The target is a bacterial redox protein.

Target sequence: MATVTAKYLGDLRVECTHVASGTKLVSDAPVDNNGKGEAFSPTDLCVTALASCAMTIIGIYGKMHNVDVVGTEIEVAKTMSANPRRIGKIEVTFIMPDREYTDKQKTMIERAAHTCPVHLSLHPDVEQVFTFKWAN

Starting binder sequence: GFKEELEELLRQRKNGEISLDETLARGFSLYLYYQQEIAQNAPGGERERLQQQVFDEMKDFTDIVEEEYERLN

This is the structural model for those sequences.
């Protein structure tokens, strides 16, 4: 059974369906590649997956230890490399909620983020930088 | 089982065979694997109980790893 099916719509757009849920997304080429720039590009989806994956592991840690991480905001910067054109660097910034976390909690959250499957799956030449902004 | 695999990771860490970061990463990898296997294959009526057992065992493991991070700081 397929996890995802996809259909090329033309105009450099691809519609993807998550089979089990029916949820859809559409990727689009960026404007500088003759796309409309109205959706995630494929490499935008890749860097989004990294952020989402890391946050999921942080959420699991939080559930296990009753550490409230709801409301964490995440910013992601993608830097492309050449020869061949590929993702060279992904900077993920976690803006943690305005509450006090202990040093122990901060350590475990930061370490847990680096254990996520997407982080472990990317080519080792892709630089992955996780930064945490703590209110306290 | 899962608990025994976590205990093996802790033994490897104690013997200096893997770093603390590697210990934690491999522990989460095992956790995600076991949770996926239970979700897909657990006998009817046992899924929640088995997932809770794996969750509790992982919590104990992360408590141990956390104490070592604390000691190194």

All structures and binding effects described here are predicted by computation, not measured in a laboratory.

## Candidate 1

The binder's Phe28 rests against target Ile57, Ile60, Ala112 and Thr115, while its Asp63 grazes target His65. True or false: with phenylalanine 28 to methionine and aspartate 63 to glutamate, the binder no longer binds as well as the starting sequence.

False; it is predicted to bind better, and becomes the parent sequence for further substitutions. Met28 keeps only the Ile57 and Thr115 contacts, and Glu63 settles against His65. Flexible methionine may fit more comfortably, or longer glutamate may reach better, but their effects cannot be separated.

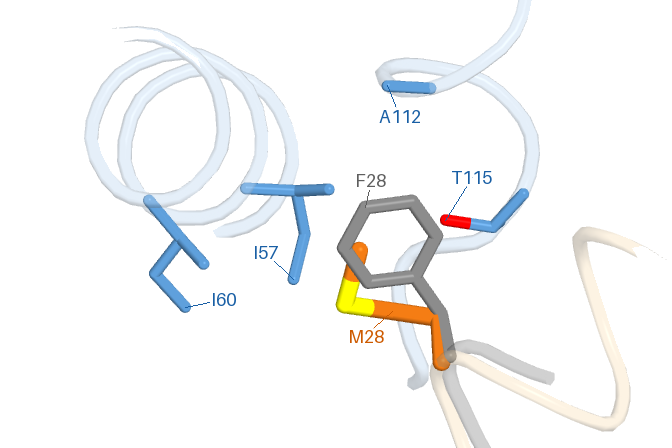
Phenylalanine 28 to methionine, with the old side chain gray, the new one orange, and target Ile57, Ile60, Ala112 and Thr115 blue. These views use one predicted model apiece and draw its polar contacts as dashes; the text follows the consensus of the predictions, so the two can differ.

## Candidate 2

Binder Met28 touches target Ile57 and Thr115. What does methionine 28 to glutamine do to complex formation?

Complex formation is predicted to be disfavored. Gln28 touches the same residues, and binder Glu66 even gains a salt bridge to target Lys104. A polar amide probably suits the hydrophobic Ile57 less well than methionine does.

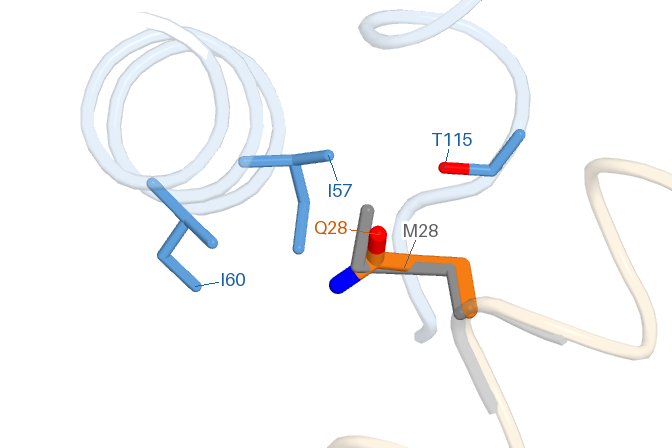
Methionine 28 to glutamine, beside target Ile57, Ile60 and Thr115.

## Candidate 3

Binder Asp21 forms a salt bridge with target Arg111. What is the net effect on binding of aspartate 21 to glutamine?

Essentially none is predicted, so the parent sequence keeps aspartate. Gln21 lies against Arg111 and hydrogen-bonds to its backbone, which may compensate for the lost charge pair.

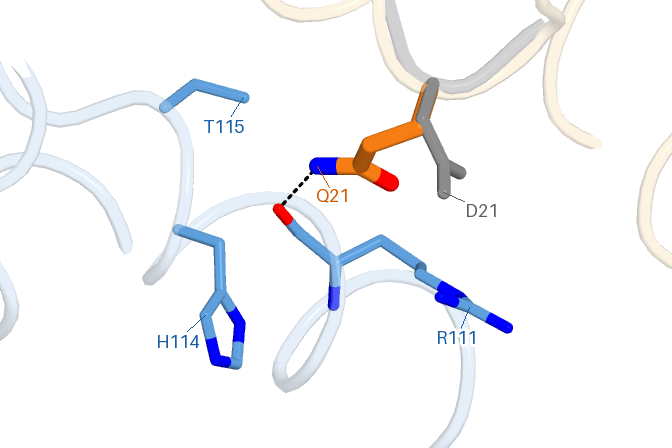
Aspartate 21 to glutamine, near target Arg111, His114 and Thr115.

## Candidate 4

Binder Glu66 lies against target Lys104 and Met108. Is glutamate 66 to glycine an improvement or a regression?

It is an improvement in predicted binding, and Gly66 joins the parent sequence. Glycine hardly reaches either residue, but binder Thr62 now meets Met108, and the salt bridge to Lys104 passes from binder Glu70 to Glu63. Removing the side chain may give its neighbors room to fit better.

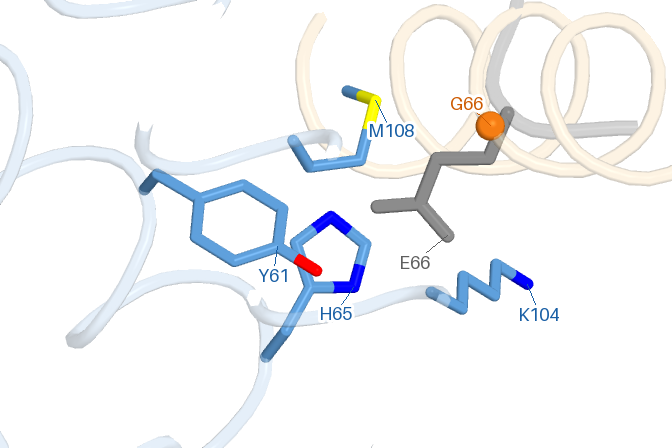
Glutamate 66 to glycine, with target Tyr61, His65, Lys104 and Met108.

## Candidate 5

Binder Met28 contacts target Ile57 and Thr115, and binder Glu70 contacts target Lys104. How do methionine 28 to arginine and glutamate 70 to isoleucine affect affinity?

Predicted affinity falls sharply. Arg28 still meets Ile57 and hydrogen-bonds to Thr115, while Ile70 stays against Lys104. Binder Asp21 gains contact with Thr115, but binder Leu24, Tyr31 and Leu32 lose target Thr115, Ile60 and Ile57, respectively. A charge in this hydrophobic patch plausibly disrupts packing, though Ile70 may contribute.

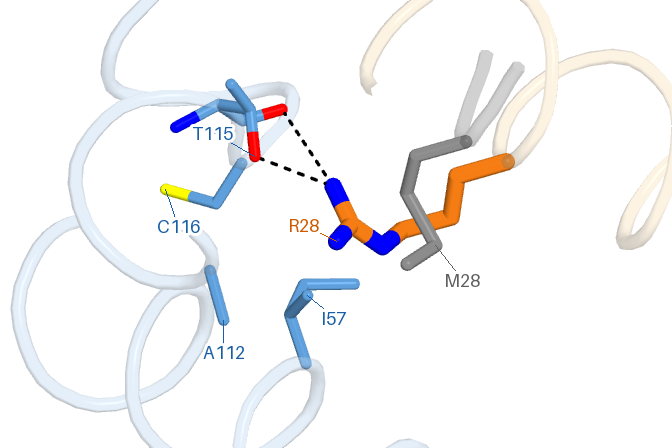
Methionine 28 to arginine, among target Ile57, Ala112, Thr115 and Cys116.

## Candidate 6

Binder Glu63 pairs with target Lys104, and binder Tyr69 covers target Thr107, Met108 and Arg111. True or false: with glutamate 63 to tyrosine and tyrosine 69 to glutamate, the binder no longer binds as well as the parent sequence.

True; it is predicted to bind far less well. Tyr63 only brushes target His65 and Lys104. Glu69 keeps Thr107 and forms a salt bridge with Arg111, but it and binder Thr62 lose Met108, which binder Val65 now touches. The new charge pair apparently cannot replace the ring and the old bridge together.

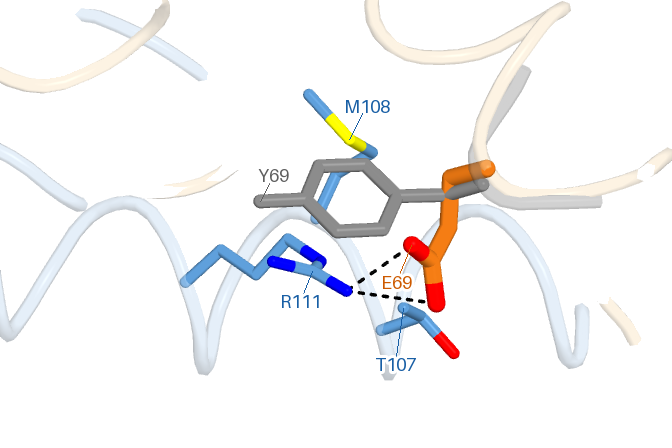
Tyrosine 69 to glutamate, beside target Thr107, Met108 and Arg111.

## Candidate 7

Binder Gly66 scarcely reaches target Lys104 and Met108, while binder Tyr69 spans target Thr107, Met108 and Arg111. What happens to complex formation with glycine 66 to leucine and tyrosine 69 to methionine?

It is predicted to be strongly disfavored. Leu66 meets Met108, but Met69 retains only Arg111. Among other rearrangements, binder Thr62 loses Met108 and binder Glu63 loses its salt bridge. Crowding at position 66 and removal of the broad ring may both matter.

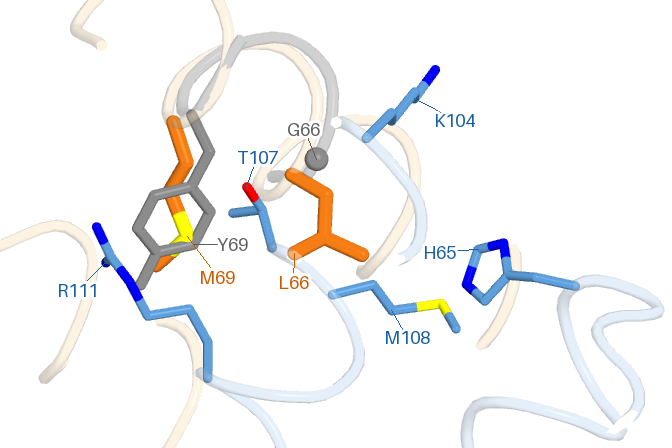
Glycine 66 to leucine and tyrosine 69 to methionine, with target His65, Lys104, Thr107, Met108 and Arg111.

## Candidate 8

Binder Tyr31 leans on target Ile60 and Met64. What is the net effect of tyrosine 31 to methionine?

A net loss in binding is predicted. Met31 touches the same pair, so the contacts alone do not explain it. Perhaps a rigid ring covers this surface better than a flexible chain.

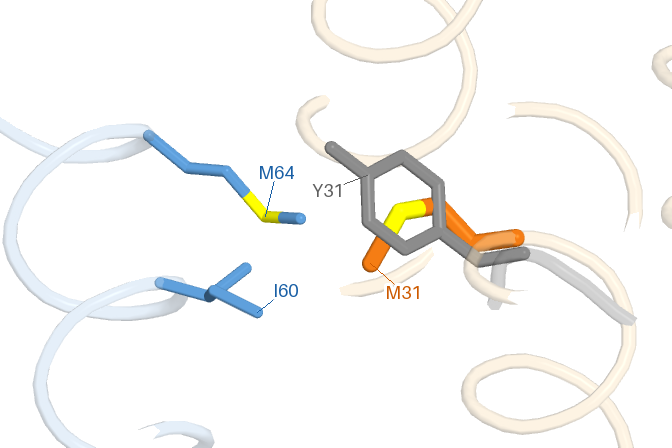
Tyrosine 31 to methionine, next to target Ile60 and Met64.

## Candidate 9

Binder Thr62 hydrogen-bonds to target His65 and touches target Met108, while binder Gly66 skims target Lys104 and Met108. Do threonine 62 to lysine and glycine 66 to tryptophan bring an improvement or a regression?

They bring a large regression in predicted binding. No reliable bound arrangement emerges, so new contacts cannot be described. Two large side chains may simply not fit where small ones sit in the parent sequence.

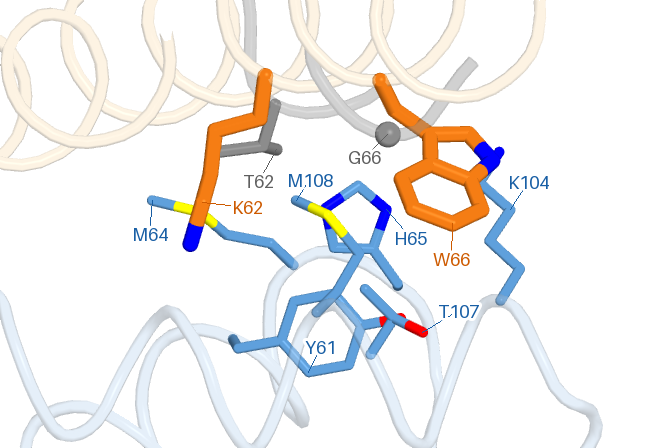
Threonine 62 to lysine and glycine 66 to tryptophan, near target Tyr61, His65, Lys104 and Met108.

## Candidate 10

Binder Ser29 grazes target Leu120, and binder Thr62 engages target His65 and Met108. How does affinity respond to serine 29 to phenylalanine and threonine 62 to glutamine?

Computed affinity drops steeply, and again the binder's placement is too uncertain to read contacts from. Either larger side chain could obstruct the approach to the target.

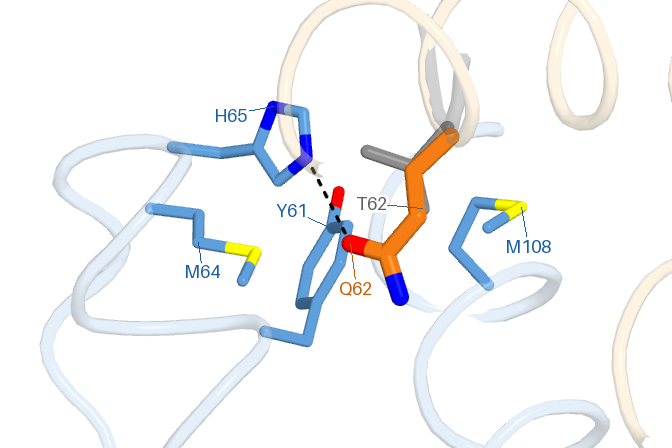
Threonine 62 to glutamine, with target Tyr61, Met64, His65 and Met108.

## Candidate 11

Binder Lys59 rests on target Met64, and binder Glu63 pairs with target Lys104. True or false: with lysine 59 to isoleucine and glutamate 63 to serine, the binder no longer binds as well.

False; it is predicted to bind about as well, and the parent sequence stays unchanged. Ile59 keeps Met64, Ser63 only brushes target His65 and Lys104, and binder Thr62 loses target Met108. Either the salt bridge is dispensable or hydrophobic isoleucine offsets its loss.

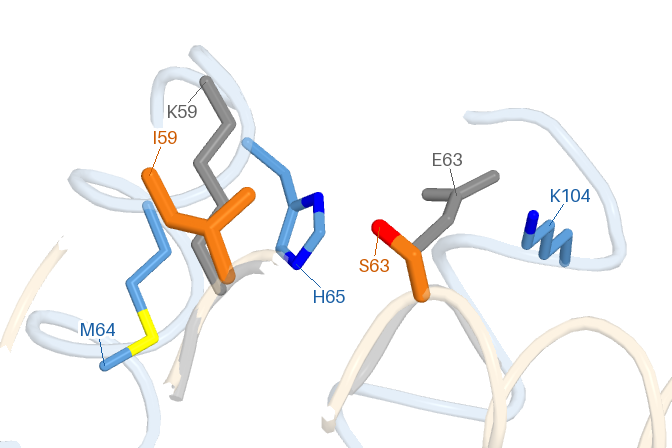
Lysine 59 to isoleucine and glutamate 63 to serine, beside target Met64, His65 and Lys104.

## Candidate 12

Binder Glu63 bridges to target Lys104, and binder Tyr69 lies across target Thr107, Met108 and Arg111. What do glutamate 63 to glutamine and tyrosine 69 to histidine do to complex formation?

It is predicted to be heavily disfavored. Gln63 loses the bridge. His69 keeps Thr107 and hydrogen-bonds to Arg111, but neither it nor binder Thr62 holds Met108. Since candidate 11 tolerates losing the same bridge, the smaller, more polar ring is the likelier cause.

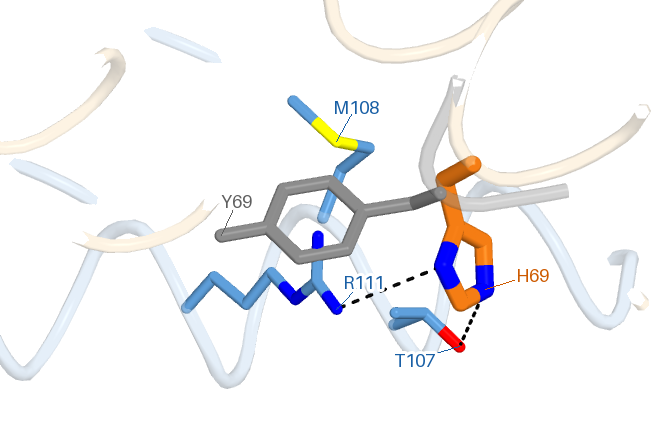
Tyrosine 69 to histidine, near target Thr107, Met108 and Arg111.

## Candidate 13

Binder Asp21 pairs its charge with target Arg111. What is the net effect of aspartate 21 to proline?

The prediction is a net loss in binding. Pro21 makes no lasting target contact, and binder Thr62 loses target Met108. Unlike the tolerated glutamine, proline offers Arg111 nothing in place of the salt bridge, which probably explains the difference.

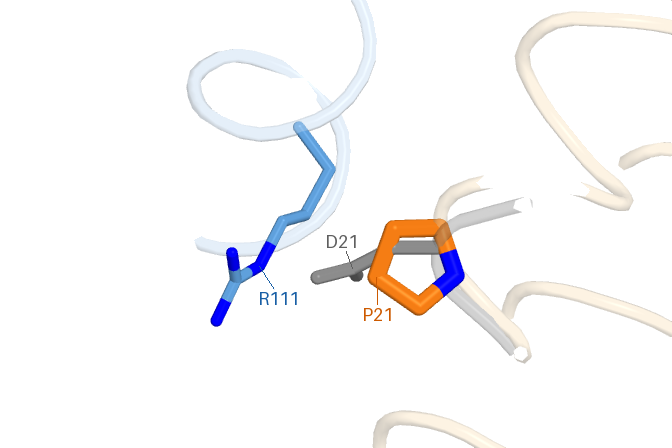
Aspartate 21 to proline, beside target Arg111.

## Candidate 14

Binder Thr62 engages target His65 and Met108, and binder Glu70 touches target Lys104. Is the variant with threonine 62 to methionine and glutamate 70 to aspartate an improvement or a regression?

It is a regression in modelled binding. Met62 touches target Tyr61, His65 and Met108 without threonine's hydrogen bond, although binder Lys59 gains a backbone hydrogen bond to His65. Asp70 has no stable contact. Extra bulk at 62 or shorter reach at 70 could be responsible.

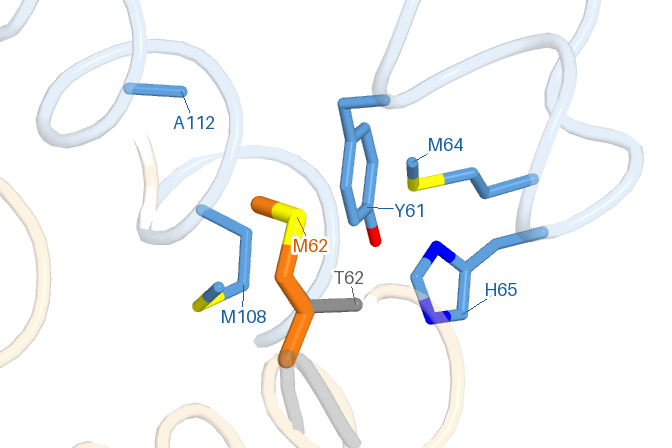
Threonine 62 to methionine, among target Tyr61, Met64, His65, Met108 and Ala112.

## Candidate 15

Binder Lys59 lies on target Met64, while binder Gly66 hardly touches target Lys104 and Met108. How do lysine 59 to glutamine and glycine 66 to aspartate affect affinity?

Predicted affinity decreases greatly. Gln59 hydrogen-bonds to the Met64 backbone, and Asp66 hydrogen-bonds to target Tyr61 and meets Met108. However, the binder shifts, losing its Asp21 and Glu63 salt bridges and its Thr62 contact with Met108. A carboxylate beside hydrophobic Met108 may force the move, though Gln59 could share responsibility.

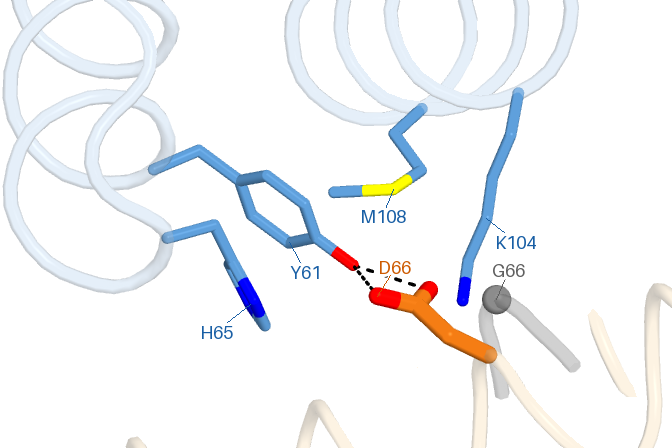
Glycine 66 to aspartate, with target Tyr61, His65, Lys104 and Met108.

## Candidate 16

Binder Tyr31 covers target Ile60 and Met64, and binder Thr62 engages target His65 and Met108. True or false: with tyrosine 31 to phenylalanine and threonine 62 to tryptophan, the binder no longer binds as well.

True; predicted binding is much weaker. Phe31 keeps both partners, while Trp62 spreads over target Ile60, Tyr61, Met64 and Met108 but loses the His65 hydrogen bond. Tryptophan seems poorly suited despite its reach, although the missing hydroxyl at 31 may also count.

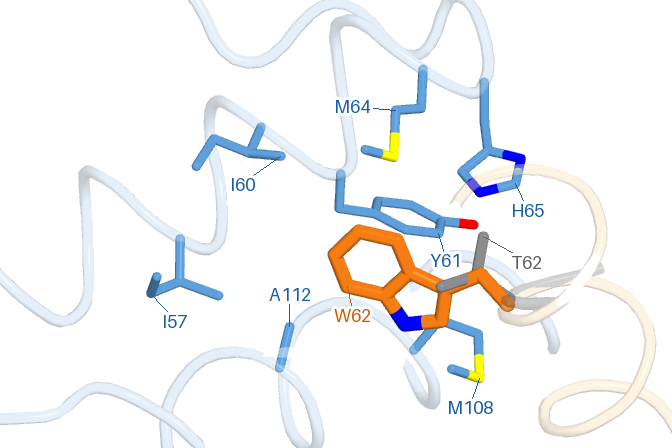
Threonine 62 to tryptophan, among target Ile60, Tyr61, Met64, His65 and Met108.

## Candidate 17

Binder Ala25 touches target Thr115, and binder Glu67 grazes target Lys104. What happens to complex formation with alanine 25 to threonine and glutamate 67 to aspartate?

It is predicted to be favored, and both substitutions enter the parent sequence. Thr25 reaches target Leu120 as well as Thr115, and Asp67 forms a salt bridge with Lys104. Binder Val65 gains target Met108, while binder Glu70 leaves Lys104. The added packing, the charge pair or both may explain the gain.

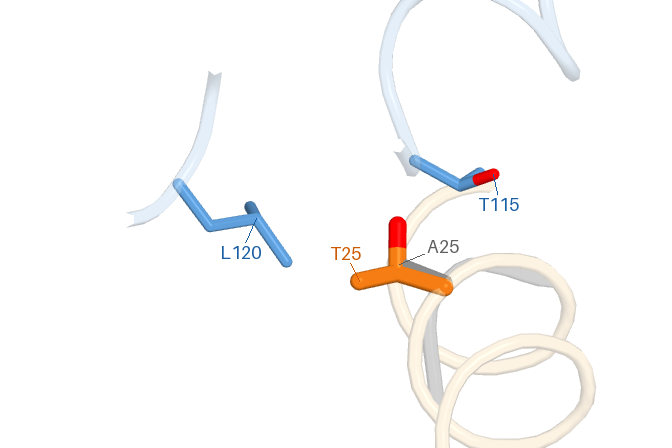
Alanine 25 to threonine, beside target Thr115 and Leu120.

## Candidate 18

Binder Val65 touches target Met108, and binder Tyr69 spans target Thr107, Met108 and Arg111. What is the net effect of valine 65 to leucine and tyrosine 69 to glutamine?

A net loss in binding is expected. Gln69 keeps Thr107 and hydrogen-bonds to Arg111, which binder Leu20 now also touches. However, Leu65 scarcely reaches Met108, and binder positions 62 and 69 lose it. Uncovering this methionine is a plausible cost, to which either substitution may contribute.

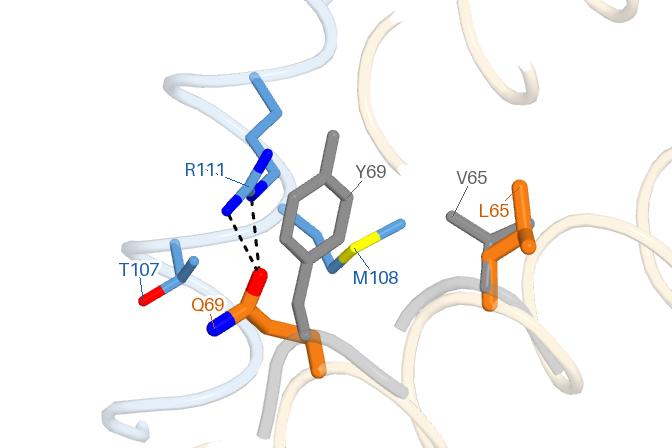
Valine 65 to leucine and tyrosine 69 to glutamine, near target Thr107, Met108 and Arg111.

## What the target wants

Candidate 17 is the best overall, with a confidently modelled interface and far better predicted binding than the start. It carries Thr25, Met28, Glu63, Gly66 and Asp67.

Final binder sequence: GFKEELEELLRQRKNGEISLDETLTRGMSLYLYYQQEIAQNAPGGERERLQQQVFDEMKDFTEIVGDEYERLN

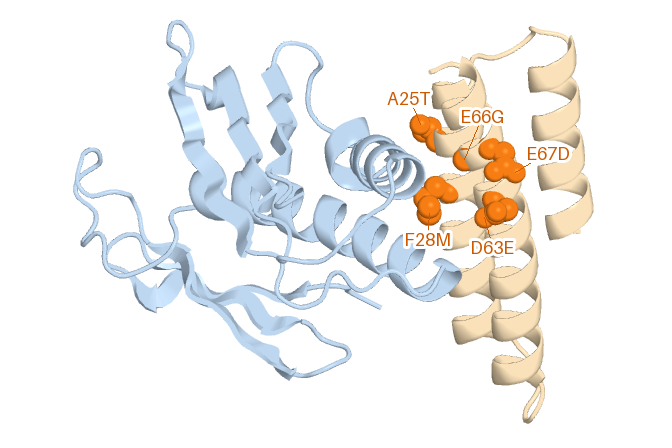
The final complex, with the target pale blue, the binder pale orange and side chains that differ from the start as orange spheres.

On the binder's second helix, the predictions favor a largely hydrophobic face. Met28, Tyr31 and Leu32 cover target Ile57, Ile60, Met64 and Pro117, while binder Leu24 and Thr25 meet target Thr115. Methionine is preferred to polar or charged side chains at 28, and tyrosine to methionine at 31. Position 21 does best engaging target Arg111, through aspartate or glutamine rather than proline.

On the binder's third helix, Phe55, Met58 and Lys59 gather around target Met64. Near target Met108, the predictions favor a small hydrogen-bonding threonine at binder position 62, valine at 65, glycine at 66 and a broad tyrosine ring at 69. Acidic residues at 63 and 67 complement target Lys104, though the bridge from 63 appears replaceable.

The predictions discourage bulk at 62 or 66 and replacement of Tyr69, although most of that evidence comes from paired substitutions. They also discourage adding a hydrogen bond or salt bridge at the expense of close hydrophobic packing.